# Editing a minibinder against a Prosthecochloris pyrophosphokinase

The target is 2-amino-4-hydroxy-6-hydroxymethyldihydropteridine pyrophosphokinase from Prosthecochloris, an enzyme of folate synthesis. Its site comprises a helix face, neighboring strands and the C-terminal tail, met mainly by the second and third helices of a 70-residue minibinder.

Target sequence: MALHTAYIGAGSNIGDRMDHLAKAYHRLLHTPGIENAAASSAYISEPLGITDQEMFTNMVFMLRTTLSPEQLLRICQDTETALGRPRQHERWGPRVIDLDILFFDTLQLTTPELVIPHPELHKRKFVLLPLLDIADPYHPALAKNARKLLEECPDTSKVMQQKGAPEAPF

Starting binder: MRRRLRRLRRRFRRLRRRLTPEEREDVEREGKDLWSMFFGGPGRSREDIEVEVYEFLIELVEKILRRRRR

Modelled complex:
């Protein structure tokens, strides 16, 4: 079975955002078919203009996987549901985490359920900056690597890398 | 809490020796990623973060060792 490289945009803008991102990473790594992973630094941005103003926190996860793109989509959706379920007494509630497939190898795929590469990634600094922490993938439809996409990105929002952690004890 | 952390550290060190260098690199990277995420958020002491991260590391090593047995 072939081992693929997929990049997942992960974002949270409600509650303890880093805890949500950590739980998503943990859950993905315990999913059968996800063999290993790496994560970018976290990047913080303010919402545009009108909203309250909870900060958005974004990361990119690199996954090494034997799953198909469709299986990976299902796993991302299951993870969102598991982490972002409404309180037990409510029929609905805000999702606490979003997981989007950005790239899957150099695949170009368009179906009603799944578009790869993600159709908005090249327009969003909060995606491109964390992605470039860990990789510079080639975008098959735009014929450019992610670094070039960032150079040409029209997004003028302020996106800042979150401060690093102390050295791990292992 | 301190006794638990010492036990987790010892267990990880024992299990780690059974990994190849490549597997060790993967596991430690993944553990450092989680470590960094927990320090990025409020509300956890260093000791709580260590416990959670060492439990995570042990789980990853056990997953790798299970794959070898097929």

None of these binders has been made or tested, so all structures and binding effects are predictions. Each variant is built on and compared with the template, the best design so far. Edited residues always belong to the binder.

## Glu28 to Ser

What does a shorter side chain do here? The variant performs on a par with the template in silico and is set aside. Both residues only graze target Phe170, suggesting that little depends on this second-helix position.

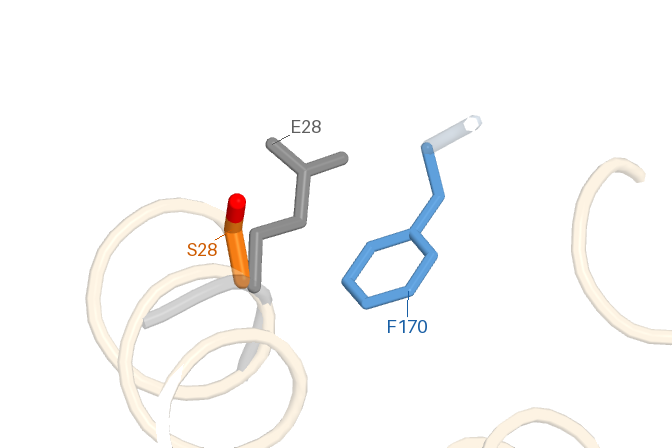
Glu28 to Ser near target Phe170, with the old side chain gray, the new one orange and target residues blue. In every panel, a dashed line is a polar contact in that particular model; the text goes by what most predictions agree on, which may be fewer bonds.

## Trp35 to Ala

Can a methyl group replace an indole? This variant greatly underperforms in silico. Tryptophan hydrogen-bonds to the backbone of target Pro166 and lies against Glu167, Ala168 and Pro169. Alanine yields no reliable placement of the binder, so the large ring probably anchors the tail.

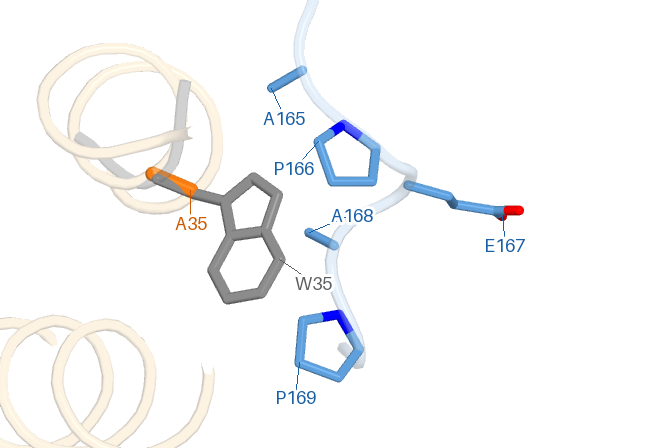
Trp35 to Ala, overlaid on the earlier pose, with target Ala165 through Pro169.

## Lys32 to Arg

Does the kind of positive side chain matter? Arginine outperforms lysine in silico and enters the template. It keeps the contact with target Phe170 and also reaches Ala168, while binder Glu28 settles against Phe170. The flat guanidinium group may cover the tail better than an amine.

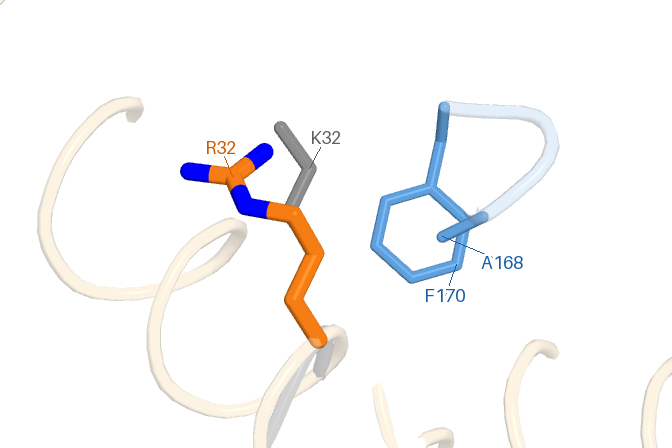
Lys32 to Arg with target Ala168 and Phe170.

## Tyr54 to Leu

How does leucine compare on the third helix? It underperforms by a wide margin in silico. Tyrosine rests against target Pro169 and Phe170, whereas the leucine variant has no dependable pose. A shorter, branched side chain may be unable to support the tail's end.

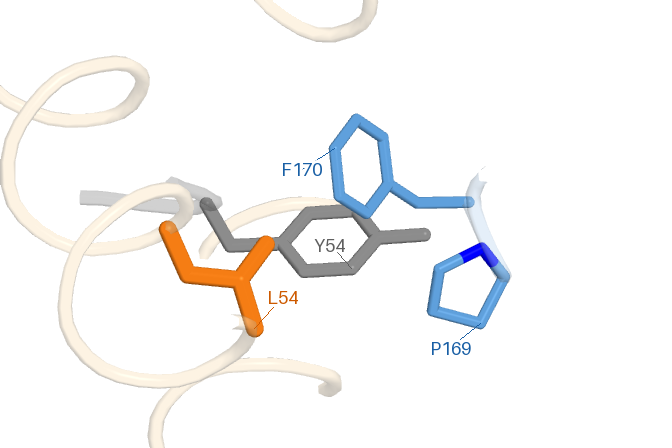
Tyr54 to Leu with target Pro169 and Phe170.

## Glu59 to Ile

What if this acid becomes nonpolar? In silico, the variant underperforms severely. Glutamate hydrogen-bonds to target His26 and His30, while isoleucine merely touches His30. The histidines appear to need a polar partner.

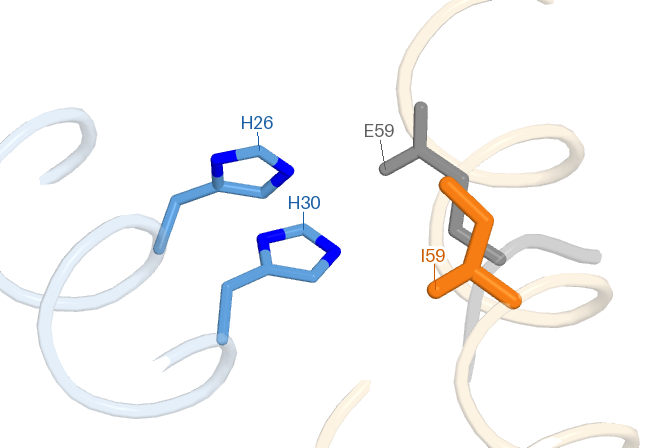
Glu59 to Ile with target His26 and His30.

## Arg29 to Met

Is a long, uncharged side chain equivalent? Methionine underperforms heavily in silico. Arginine hydrogen-bonds to the backbone of target Ala37 and leans on Ala38. Methionine makes no lasting contact, and binder Asp26 loses target Asn36. A donor that reaches this strand seems important.

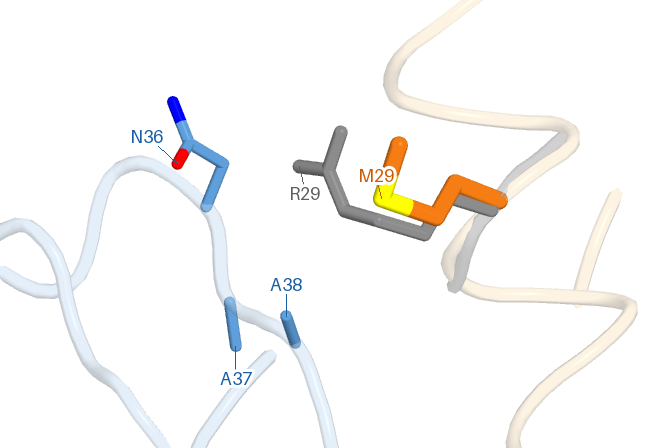
Arg29 to Met with target Asn36, Ala37 and Ala38.

## Leu34 to Tyr

What happens with a ring facing the target's helix? The variant outperforms in silico and becomes the template. Leucine touches only target Ala22, while tyrosine extends to Tyr25 and His26. This broader coverage plausibly outweighs losses elsewhere, including the salt bridge from binder Arg44 to target Asp19.

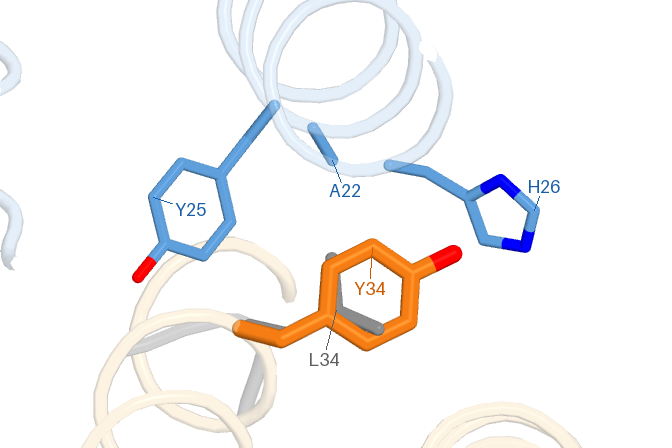
Leu34 to Tyr with target Ala22, Tyr25 and His26.

## Glu30 to Met

How much does this carboxylate matter? The two designs are about level in silico, so glutamate stays. Methionine retains the packing against target Leu29, Asn36 and Ala37 but gives up the hydrogen bond to Ala37's backbone. New hydrogen bonds from binder Arg29 and Lys63 may compensate, though binder Asp33 loses its bond to target Tyr25.

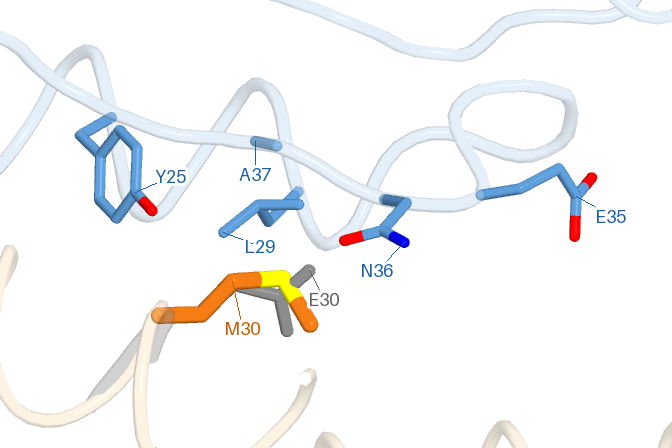
Glu30 to Met with target Tyr25, Leu29 and Glu35 through Ala37.

## Phe38 to Leu and Phe39 to Met

What follows from replacing adjacent rings? Together the edits outperform the template in silico, and both are carried forward. Leu38 still meets target Ala22, and Met39 keeps Pro166 but drops Ala165. Binder Met37 gains target Leu21, while Tyr34 and Phe56 lose target Tyr25. Slimmer side chains may let the helix seat differently, but neither edit can be credited alone.

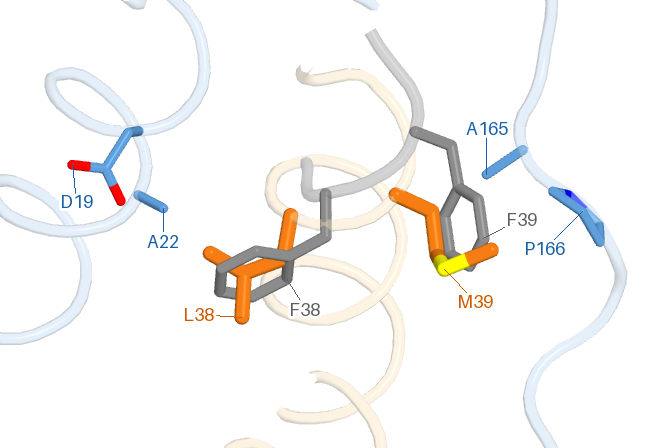
Phe38 to Leu and Phe39 to Met with target Asp19, Ala22, Ala165 and Pro166.

## Pro42 to Ser

What does a polar residue do in this loop? Performance in silico is essentially unchanged, and proline remains. Serine trades packing against target Asp16 for side-chain and backbone hydrogen bonds to it. Such bonds may gain little where water competes for the same partners.

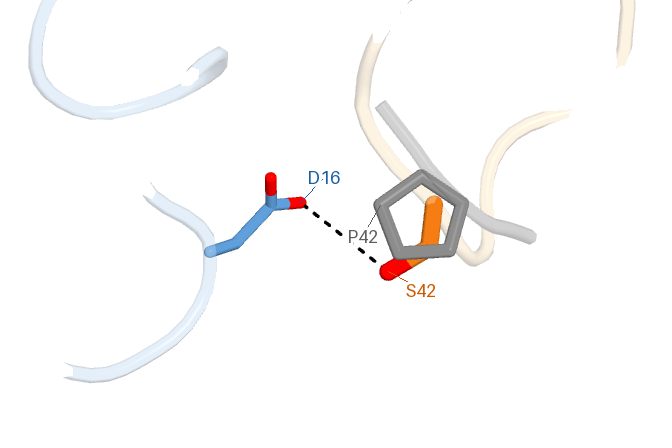
Pro42 to Ser with target Asp16.

## Arg46 to Tyr

How does a ring fare early in the third helix? It underperforms in silico. Arginine skims target Pro166, Glu167 and Pro169, and tyrosine skims the latter two. These faint contacts hardly explain the result, although losing positive charge near Glu167 could contribute.

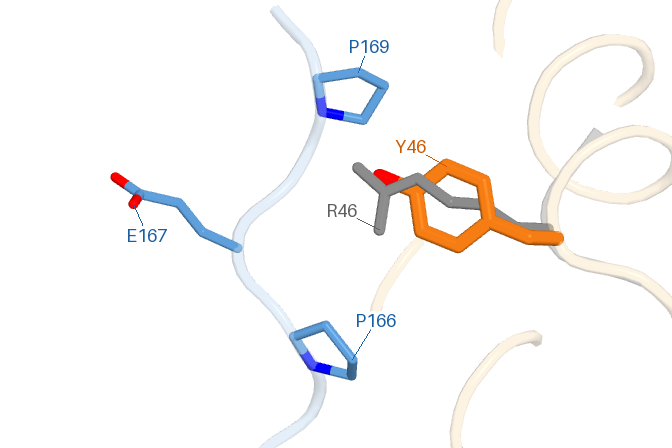
Arg46 to Tyr with target Pro166, Glu167 and Pro169.

## Asp33 to Glu

What difference does one methylene make? The longer acid underperforms in silico. Both hydrogen-bond to target Tyr25 and the Ala39 backbone. Glutamate additionally touches Ala38, which binder Arg29 loses. Aspartate may make the same bonds with less crowding.

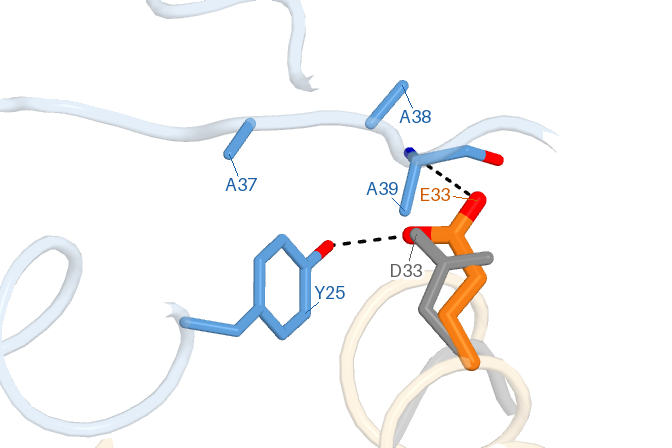
Asp33 to Glu with target Tyr25 and Ala37 through Ala39.

## Arg32 to Phe

Would an aromatic side chain suit the tail? The variant underperforms drastically in silico. Arginine lies against target Phe170, but phenylalanine leaves the binder's placement uncertain. Since lysine also supports a pose, this position seems to favor a long, flexible, positive side chain.

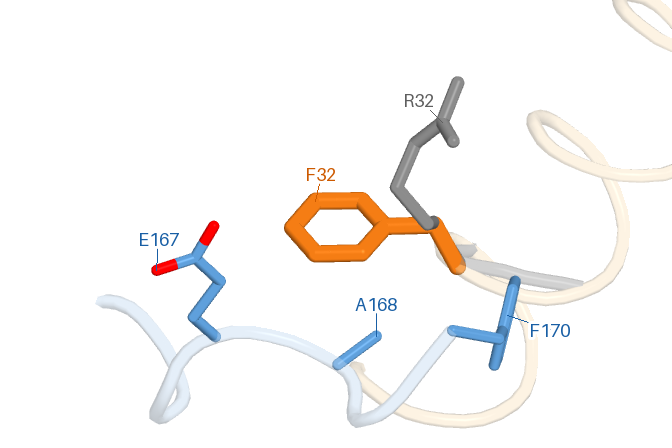
Arg32 to Phe, overlaid on the earlier pose, with target Glu167, Ala168 and Phe170.

## Tyr34 to Leu and Tyr54 to Arg

What if both tyrosines are replaced? The pair underperforms in silico. Leu34 keeps target Ala22 but loses His26, consistent with the earlier preference for tyrosine. Arg54 retains Phe170 and hydrogen-bonds to the Pro169 backbone, so a ring is not essential for reaching the tail. Arginine's own effect cannot be separated.

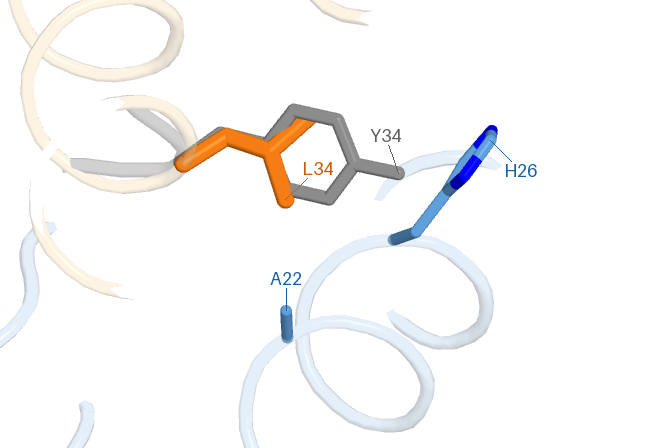
Tyr34 to Leu with target Ala22 and His26.

## Glu30 to Leu and Met37 to Asp

What comes of removing one acid and adding another? In silico this combination underperforms sharply, with no trustworthy pose. In the template, Glu30 meets target Leu29, Asn36 and Ala37, while Met37 nestles among Met18, Leu21, Ala22, Tyr25 and Met59. Charge in that hydrophobic pocket is the likelier cause, since position 30 tolerates methionine, but neither edit is tried alone.

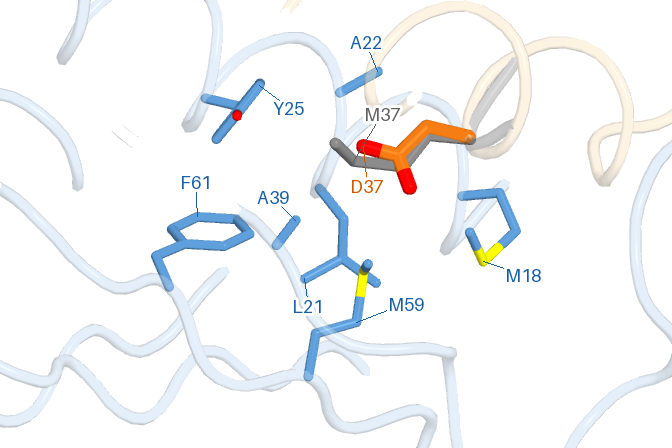
Met37 to Asp, overlaid on the earlier pose, with target Met18, Leu21, Ala22, Tyr25, Ala39, Met59 and Phe61.

## Arg29 to Lys

How does another base behave beside the strand? Lysine underperforms in silico. It loses the hydrogen bond to target Ala37 and only brushes Ala38 and Ala39. As with methionine, binder Asp26 loses target Asn36. Arginine's reach and hydrogen-bond geometry seem to matter beyond its charge.

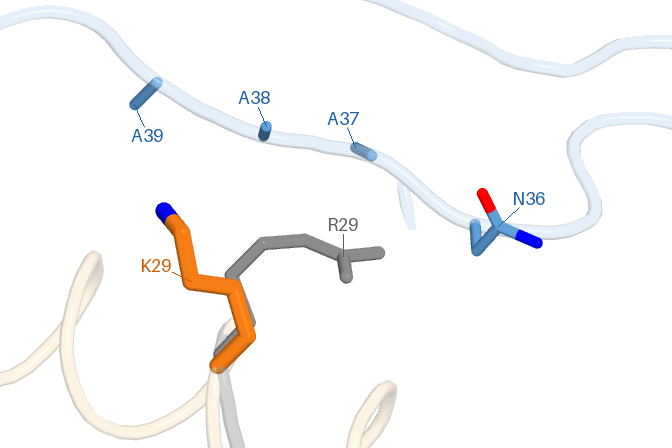
Arg29 to Lys with target Asn36 through Ala39.

## Glu30 to Asp

What does shortening this acid do? The variant underperforms in silico. Aspartate keeps glutamate's contacts and adds a hydrogen bond to target Tyr25, although binder Arg29 loses target Ala38. The contacts offer no clear explanation. Given methionine's result, length may matter more than charge, and aspartate is also less comfortable in helices.

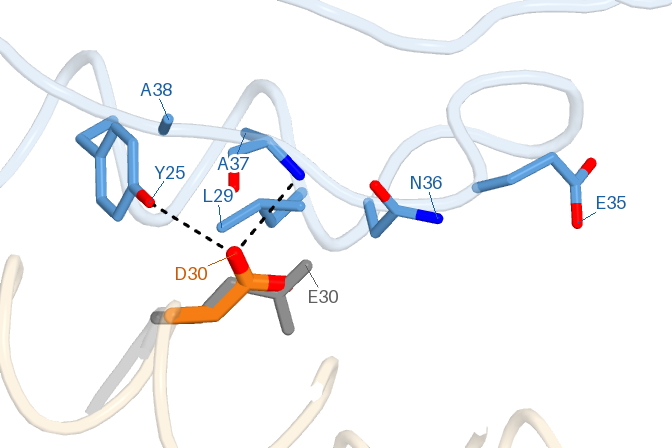
Glu30 to Asp with target Tyr25, Leu29 and Glu35 through Ala38.

## The resulting design

The best design combines Lys32 to Arg, Leu34 to Tyr, Phe38 to Leu and Phe39 to Met. It far outperforms the starting binder in silico, with a confidently predicted interface.

Final binder: MRRRLRRLRRRFRRLRRRLTPEEREDVEREGRDYWSMLMGGPGRSREDIEVEVYEFLIELVEKILRRRRR

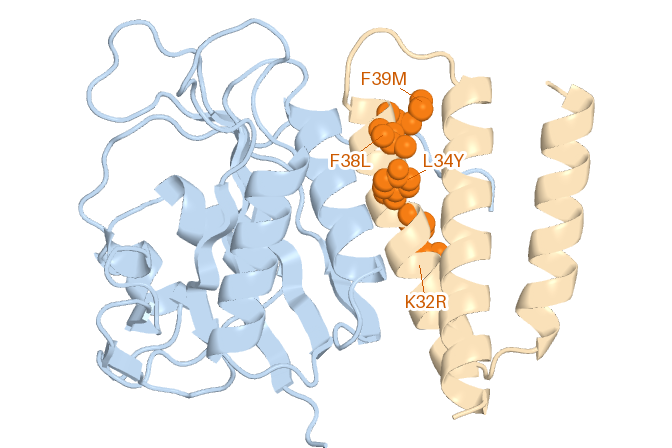
The final complex, with the target pale blue, the binder pale orange and side chains that differ from the start as orange spheres.

## What this target wants

At the target's tail, the predictions favor binder Trp35, Arg32 and Tyr54, providing broad surfaces against Pro166 through Phe170. Along the target's helix, they favor Tyr34 against Ala22 and His26, hydrophobic Met37 in the pocket, and Glu59 bonding to the histidines. Leu38 and Met39 are favored as a pair.

At the strand, the preferred binder residues are Arg29 for its backbone hydrogen bond, the short acid Asp33, and a long side chain such as glutamate or methionine at 30. Positions 28 and 42 tolerate serine.

The predictions argue against shrinking Trp35, leucine at 54, rings at 32 or 46, a nonpolar residue at 59 and, less certainly, charge at 37. Even conservative swaps at 29, 30 and 33 are disfavored, and extra contacts alone do not ensure better predicted binding.